Side-chain changes in a minibinder designed against an ester cyclase

The target was an ester cyclase from Hyphomicrobiales, with the sequence: MSHQTEIVTLFYKAMWDHADKSLIPTIFHEDFTFRGSLGPVLTGHDQFAGYVDYVTGALGSYTSDILELVEQDNRVAGRLRFHGFHKGELFGFAPTGKHVAWQGAPFFTFEGDKVRDLWVLGDVHGLIEQLKANQVAWTPGSA

The starting minibinder had the sequence: GKKVKDIIVDKDAPPEELAELVKEWSEEADVIVFFYKDEEGKKIAEEIKKNNPQYEIEVRKKQ

In silico complex, binder last:
């Protein structure tokens, strides 16, 4: 496993799966740029730490599945599945406790041993359709 | 190879929703893995496994 692939694995299977924000400086340059699977565009460690809190606050048991990775030069791209239980407000939808899942395609650009840019296109439409469907199937007044 | 589905189990995993997820995943996977990060998650995962002996559920410590 290359160093770049080890860092991508650390990012998803350690940082995200444990919500271990202490790993952020190990993975990312101080002024790295980020576009997340849910759409936010961020710069730097502090803004990204806030995004981790947002995601893990909205989704309990948050789990990342690495489905495939491809690597060339200083780039790693992949197919990821993200999932968890809807425990907090997400895209304006009140929590239902239901399991939700979506996929994303990350593109990591490395500069030396750390990530310079992470751009992720996520299936936000698919996620929103799940959130809508869970509200309709949920009886009025339930939380 | 076996088809595996996994999820991290902690205090935020509703037991009823976990049981439904196991039922759903059993149609797609050969093994379901519950990863725990602490004793509370382990207890939740073991209880679901105990109450659902018809499914192939493994409880593992998250590394």
């Amino acid at each position: 496993m290359s160093h770049q692939t080890e860092i991508v694995t650390l990012f998803y299977k350690a940082m995200w799966d444990h919500a271990d924000k202490s790993l952020i400086p190990t993975i990312f340059h101080e002024d790295f740029t980020f576009r997340g699977s849910l759409g936010p565009v961020l710069t730097g460690h502090d803004q990204f730490a806030g995004y981790v809190d947002y995601v893990t606050g909205a989704l309990g048991s948050y789990t990342s599945d690495i489905l495939e990775l491809v690597e060339q030069d200083n780039r790693v791209a992949g197919r990821l599945r993200f999932h968890g239980f809807h425990k907090g407000e997400l895209f304006g939808f009140a929590p239902t406790g239901k399991h939700v899942a979506w996929q994303g395609a990350p593109f990591f650009t490395f500069e030396g041993d750390k990530v310079r840019d992470l751009w992720v296109l996520g299936d936000v439409h698919g996620l929103i359709e799940q959130l809508k469907a869970n509200q309709v199937a949920w009886t009025p007044g339930s939380a | 190879g076996k088809k595996v589905k996994d999820i991290i189990v902690d205090k935020d995993a509703p037991p009823e929703e976990l049981a439904e997820l196991v039922k759903e995943w059993s149609e797609e996977a050969d093994v379901i893995v519950f990863f725990y990060k602490d004793e509370e998650g382990k207890k939740i995962a073991e209880e679901i496994k105990k109450n659902n002996p018809q499914y192939e559920i493994e409880v593992r410590k998250k590394q």

All structures and binding effects were model predictions, and experiments might show something different.

In the first trial, with E17T, predicted binding dropped sharply. Glu17, in the binder's first helix, had rested against target Phe85, Gly97 and Lys98 and formed a salt bridge with the lysine. Threonine touched only Phe85, probably because it was too short to reach further and had no charge to attract Lys98. The starting design remained the parent.

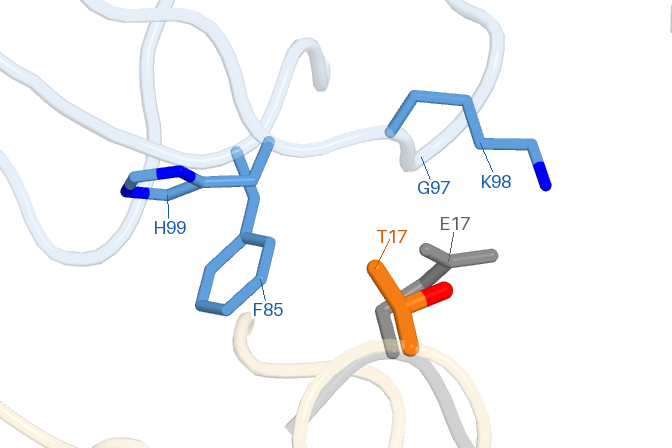
E17T beside target Phe85, Gly97 and Lys98, with the old side chain in gray, the new one in orange and target residues in blue. Throughout, dashed lines are the polar contacts of just the one model drawn; the text goes by what most predictions agree on, which may be fewer bonds.

In the second trial, W25V pushed modelled binding far downward. Trp25, in the same helix, had lain against target His83, and with valine the binder could not be placed reliably. A small branched side chain presumably could not replace the broad indole surface.

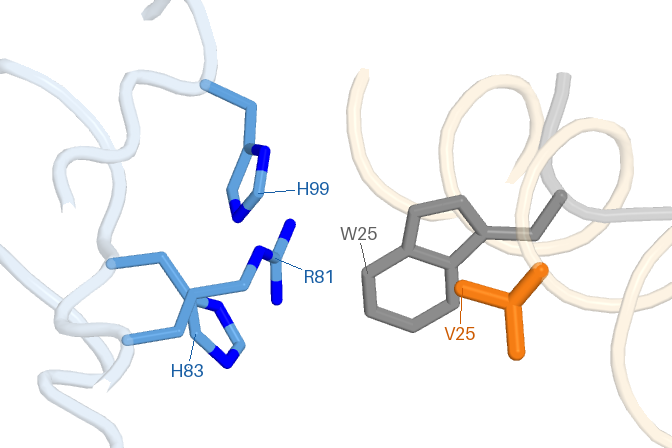
W25V near target Arg81, His83 and His99.

The third trial, D10T+W25D+K37S+K62R, greatly weakened predicted affinity. Binder Thr10 still hydrogen-bonded to target Ser61, and Asp25 exchanged packing against target His83 for a salt bridge with Arg81. Binder Ser37 lost the lysine's contacts with target Asp17 and His18, while Arg62 engaged His18 but released Lys13 and Asp17. The new polar contacts evidently did not offset the losses, although no single mutation could be blamed.

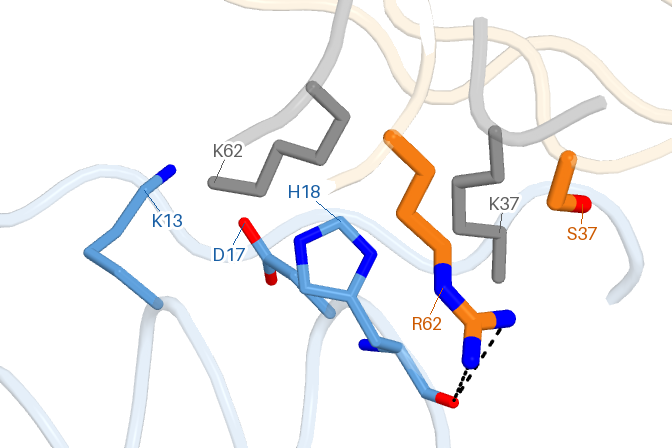
K62R and K37S with target Lys13, Asp17 and His18.

When I8P+W25F+E27K+K37T was made in the fourth trial, computed binding went down steeply, and no dependable complex emerged. Ile8, in the binder's first strand, had formed backbone hydrogen bonds with target Ser61 and Thr63. Proline lacks an amide hydrogen and may have disrupted this pairing, but the contacting residues Trp25 and Lys37 were replaced too.

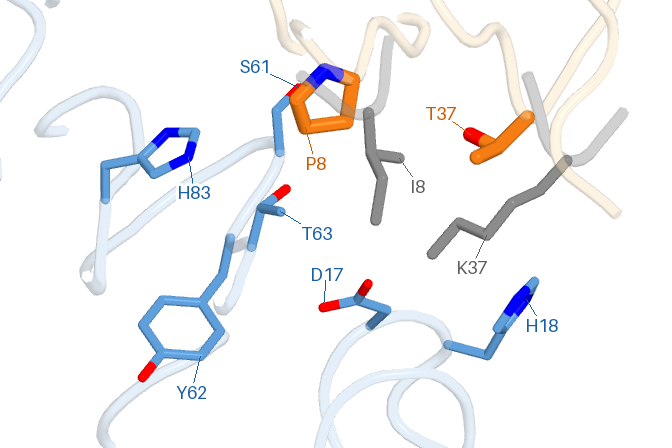
I8P and K37T with target Asp17, His18, Ser61 and Thr63.

Predicted binding fell heavily in the fifth trial, given K62R alone. In this binder loop, arginine preserved the salt bridge with target Asp17 and the contact with His18, but lost the packing against Asp17 and the hydrogen bond to the Lys13 backbone. Binder Ile8, Asp10 and Asp12 also lost contacts, suggesting that the larger guanidinium group shifted the fit despite conserving the charge.

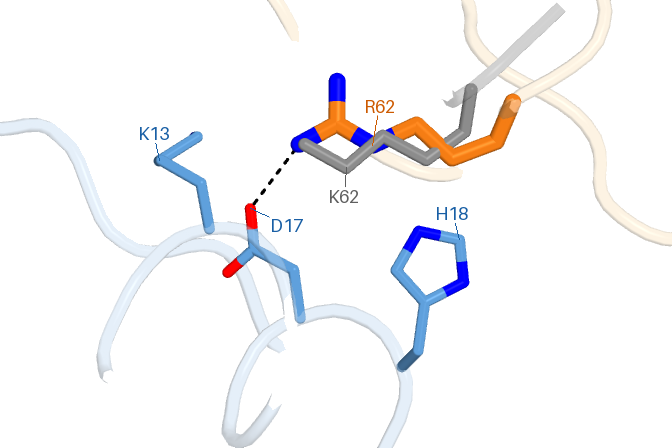
K62R beside target Lys13, Asp17 and His18.

In the sixth trial, D12W+A13H+E17Q+K37Y drove expected binding far downward and left the binding mode uncertain. The mutations removed the charges through which binder Asp12 and Glu17 had paired with target Lys87 and Lys98, and put a ring where the small Ala13 had met target Phe85. Lost attraction and crowding were both plausible causes.

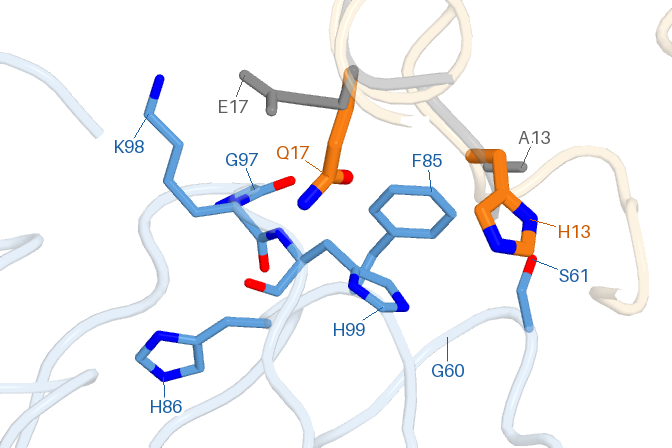
E17Q and A13H laid onto the parent's pose, near target Ser61, Phe85 and Lys98.

The seventh trial, D12Q+E17W+L21W+K37L, severely weakened modelled affinity, with no trustworthy arrangement of the two chains. The same two acidic side chains were removed, and a bulky tryptophan replaced binder Leu21, which had leaned on target His99. The helix may have lacked room for the added rings, although their effect was not isolated.

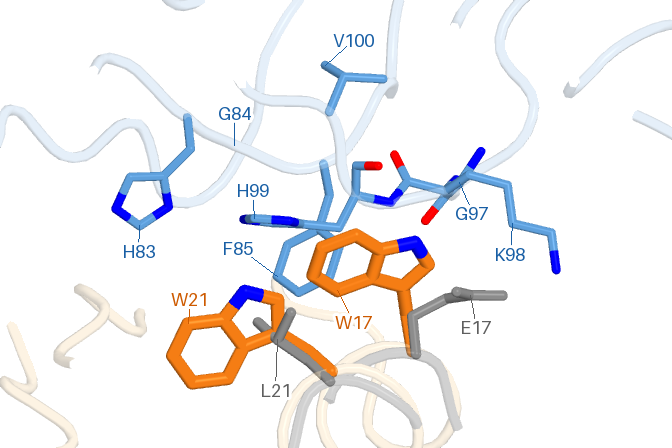
E17W and L21W laid onto the parent's pose, near target His83, Phe85, Lys98 and His99.

When I8V was made in the eighth trial, predicted binding went down. Valine, one carbon smaller, retained the packing against target Asp17 and Thr63 and the backbone hydrogen bonds to Ser61 and Thr63. Only the contact between binder Asp12 and target Gly60 disappeared, so the contacts offered little explanation.

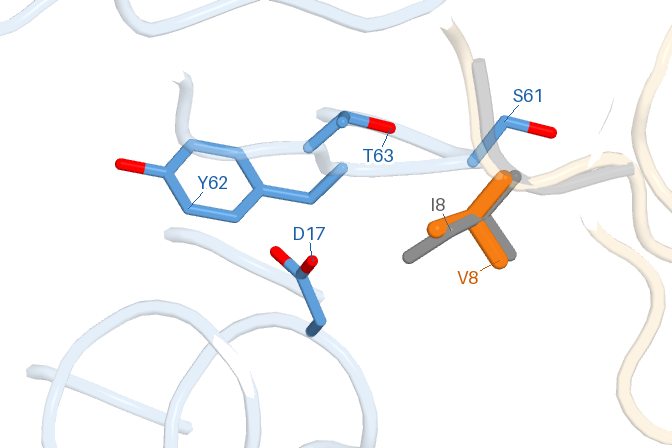
I8V beside target Asp17, Ser61 and Thr63.

With I8S in the ninth trial, computed binding dropped sharply, and the binder found no well-defined position. Serine could in principle form the same backbone hydrogen bonds as isoleucine. The result therefore suggested that position 8 also needed the nonpolar bulk or strand preference that isoleucine and valine share.

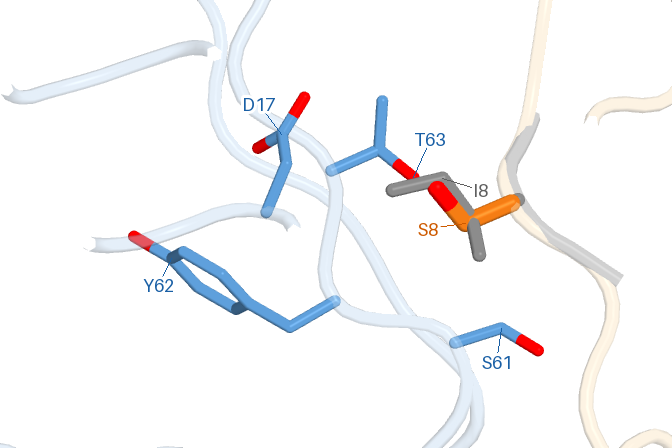
I8S beside target Asp17, Ser61 and Thr63.

In the tenth trial, A13I pushed predicted binding strongly downward. This loop residue still touched target Phe85, but binder Asp10 lost its hydrogen bond to target Ser61, and Asp12 its contact with target Gly60. The larger side chain probably displaced a loop that alanine had allowed to sit close.

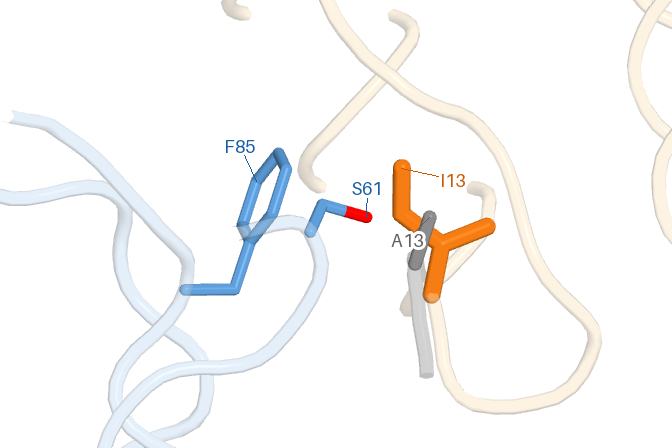
A13I near target Ser61 and Phe85.

The eleventh trial, D6R, improved predicted affinity. Asp6, in the binder's first strand, had held a negative charge close to target Asp65. Arginine instead lay against Asp65 and formed a salt bridge with it, while the backbone hydrogen bond to target His83 persisted. Relief of the repulsion, perhaps aided by the new attraction, was the likely cause. This variant became the parent.

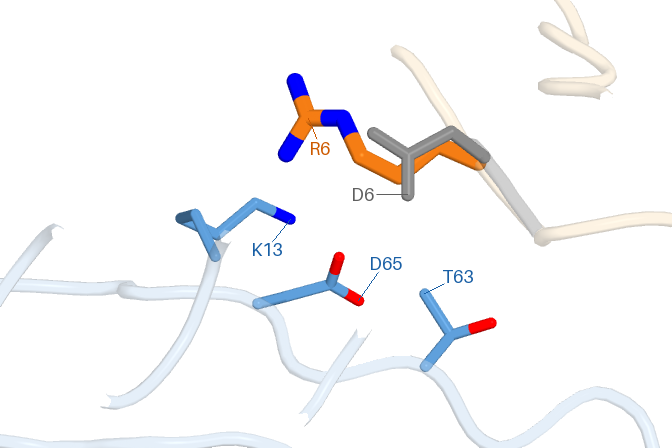
D6R with target Lys13, Thr63 and Asp65.

When I7L+P14F+L18M+K62H was introduced in the twelfth trial, modelled binding went far below that of the new parent. Binder Leu7, Phe14 and Met18 all met target Phe85, and Phe14 also reached Lys87 and Gly97. However, Leu7 lost target His83, His62 lacked the salt bridge with target Asp17, and binder Asp10, Asp12 and Ala13 each gave up a contact. The extra packing apparently did not compensate.

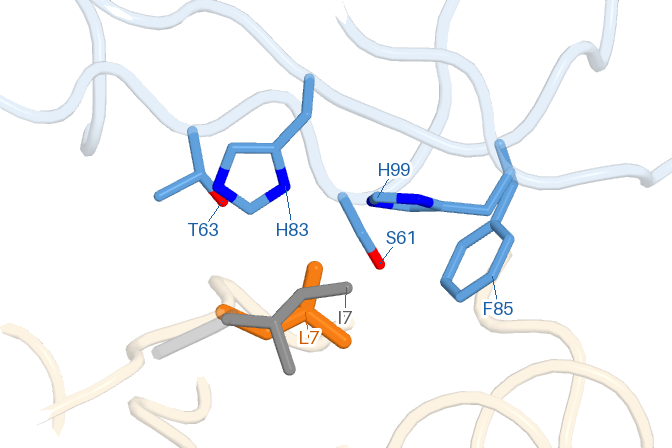
I7L near target Ser61, His83 and Phe85.

Given I7V+I8A+D12G+W25F in the thirteenth trial, expected binding fell steeply, and the complex could not be modelled with confidence. Every mutation shortened a contacting side chain, and glycine removed the partner of target Lys87. Reduced packing may have added up across strand, loop and helix, but the contributions could not be separated.

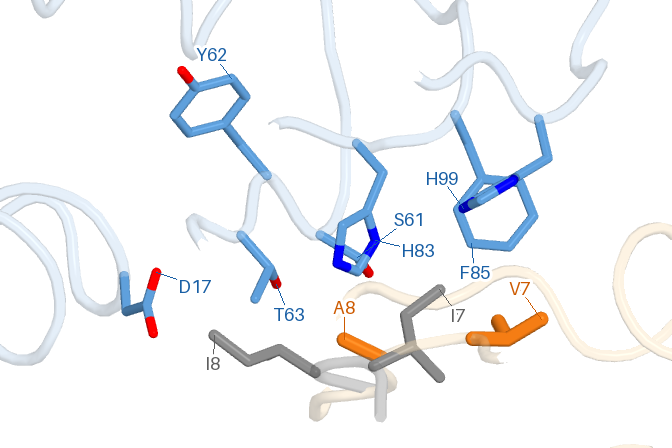
I8A and I7V with target Asp17, Thr63, His83 and Phe85.

In the fourteenth trial, I8V, now on the parent carrying Arg6, moved predicted binding essentially nowhere. Valine again preserved the contacts of isoleucine, and binder Asp12 again lost target Gly60. This time binder Arg6 gained packing against target Thr63, and Asp10 added backbone hydrogen bonding with target Ser61, which may have offset the cost seen earlier. The parent was retained.

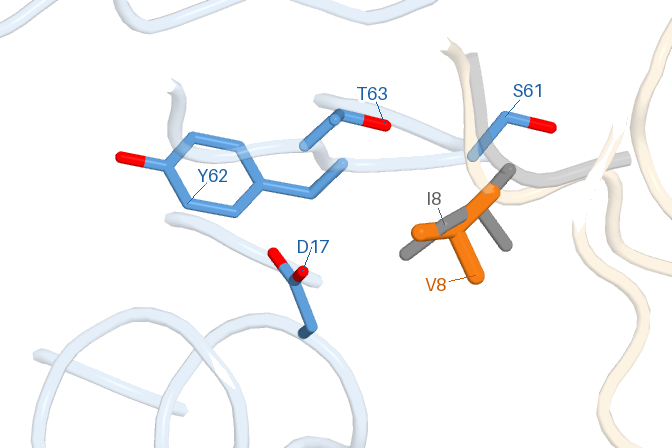
I8V near target Asp17, Ser61, Tyr62 and Thr63.

The fifteenth trial, K5R+I7S+I8V+K61E, improved computed affinity. Binder Arg5 settled against target Arg81 despite their like charges, as flat guanidinium groups can. Ser7 gave up the isoleucine's packing against target His83 and Phe85 and only grazed the surface. Val8 gained packing against target Ser61 but lost its backbone hydrogen bond there, while binder Asp10 acquired one. Binder position 61 made no lasting contact before or after. These exchanges did not clearly explain the gain or single out a mutation, and all four were carried into the new parent.

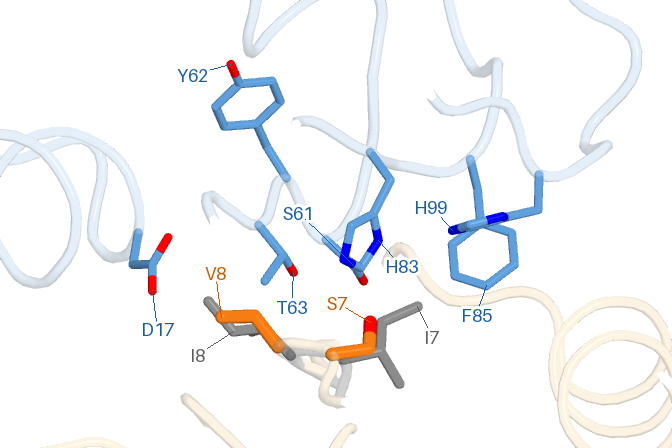
I8V and I7S with target Ser61, Thr63, His83 and Phe85.

When R6H was made in the sixteenth trial, predicted binding stayed about level. In this parent, Arg6 had formed salt bridges with target Asp17 and Asp65 and a hydrogen bond to the Ser64 backbone, but also sat near the positive Lys13. Histidine kept only the backbone hydrogen bond to target His83. Its tolerance suggested that avoiding a negative charge here mattered more than forming salt bridges. The mutation was not carried forward.

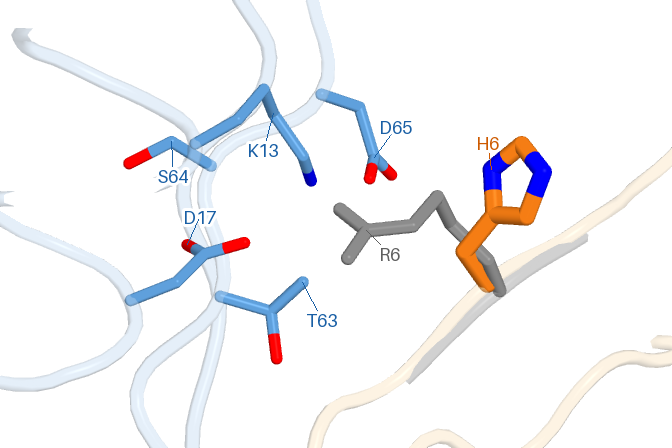
R6H with target Lys13, Asp17, Ser64 and Asp65.

The best design was therefore that of the fifteenth trial, which carried K5R+D6R+I7S+I8V+K61E and was predicted to bind far better than the starting design. Its sequence was: GKKVRRSVVDKDAPPEELAELVKEWSEEADVIVFFYKDEEGKKIAEEIKKNNPQYEIEVREKQ

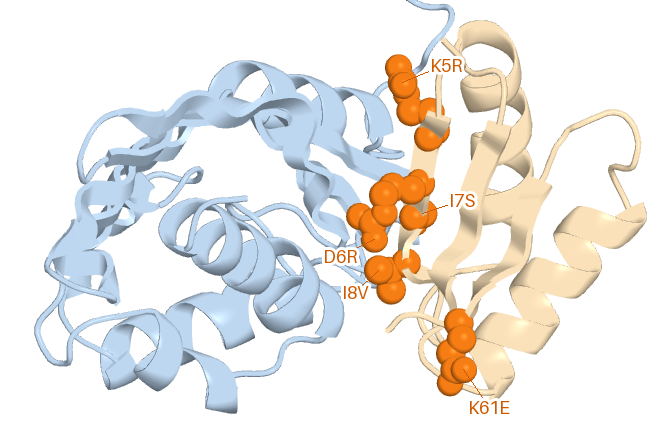
The final complex, with the target in pale blue, the binder in pale orange and the side chains changed by K5R+D6R+I7S+I8V+K61E as orange spheres.

Overall, the predictions favored a binder whose first strand hydrogen-bonded through its backbone to target Thr63 and His83, with Asp10 holding target Ser61. Binder position 6, facing target Asp65, suited arginine or histidine rather than aspartate. Position 8 suited isoleucine or, depending on the surrounding sequence, valine, but not serine. Position 7 accepted serine, at least alongside Arg5, Val8 and Glu61.

Around target Phe85, the favored design kept a small Ala13 beside nonpolar Pro14 and Leu18, flanked by acidic Asp12 and Glu17 for target Lys87 and Lys98. Its helix set Leu21 against target His99 and the large aromatic Trp25 against His83, while its Lys37 and Lys62 engaged target Asp17 and His18. Single mutations argued most directly against shortening binder Glu17 or Trp25, enlarging Ala13, or exchanging Lys62 even for arginine.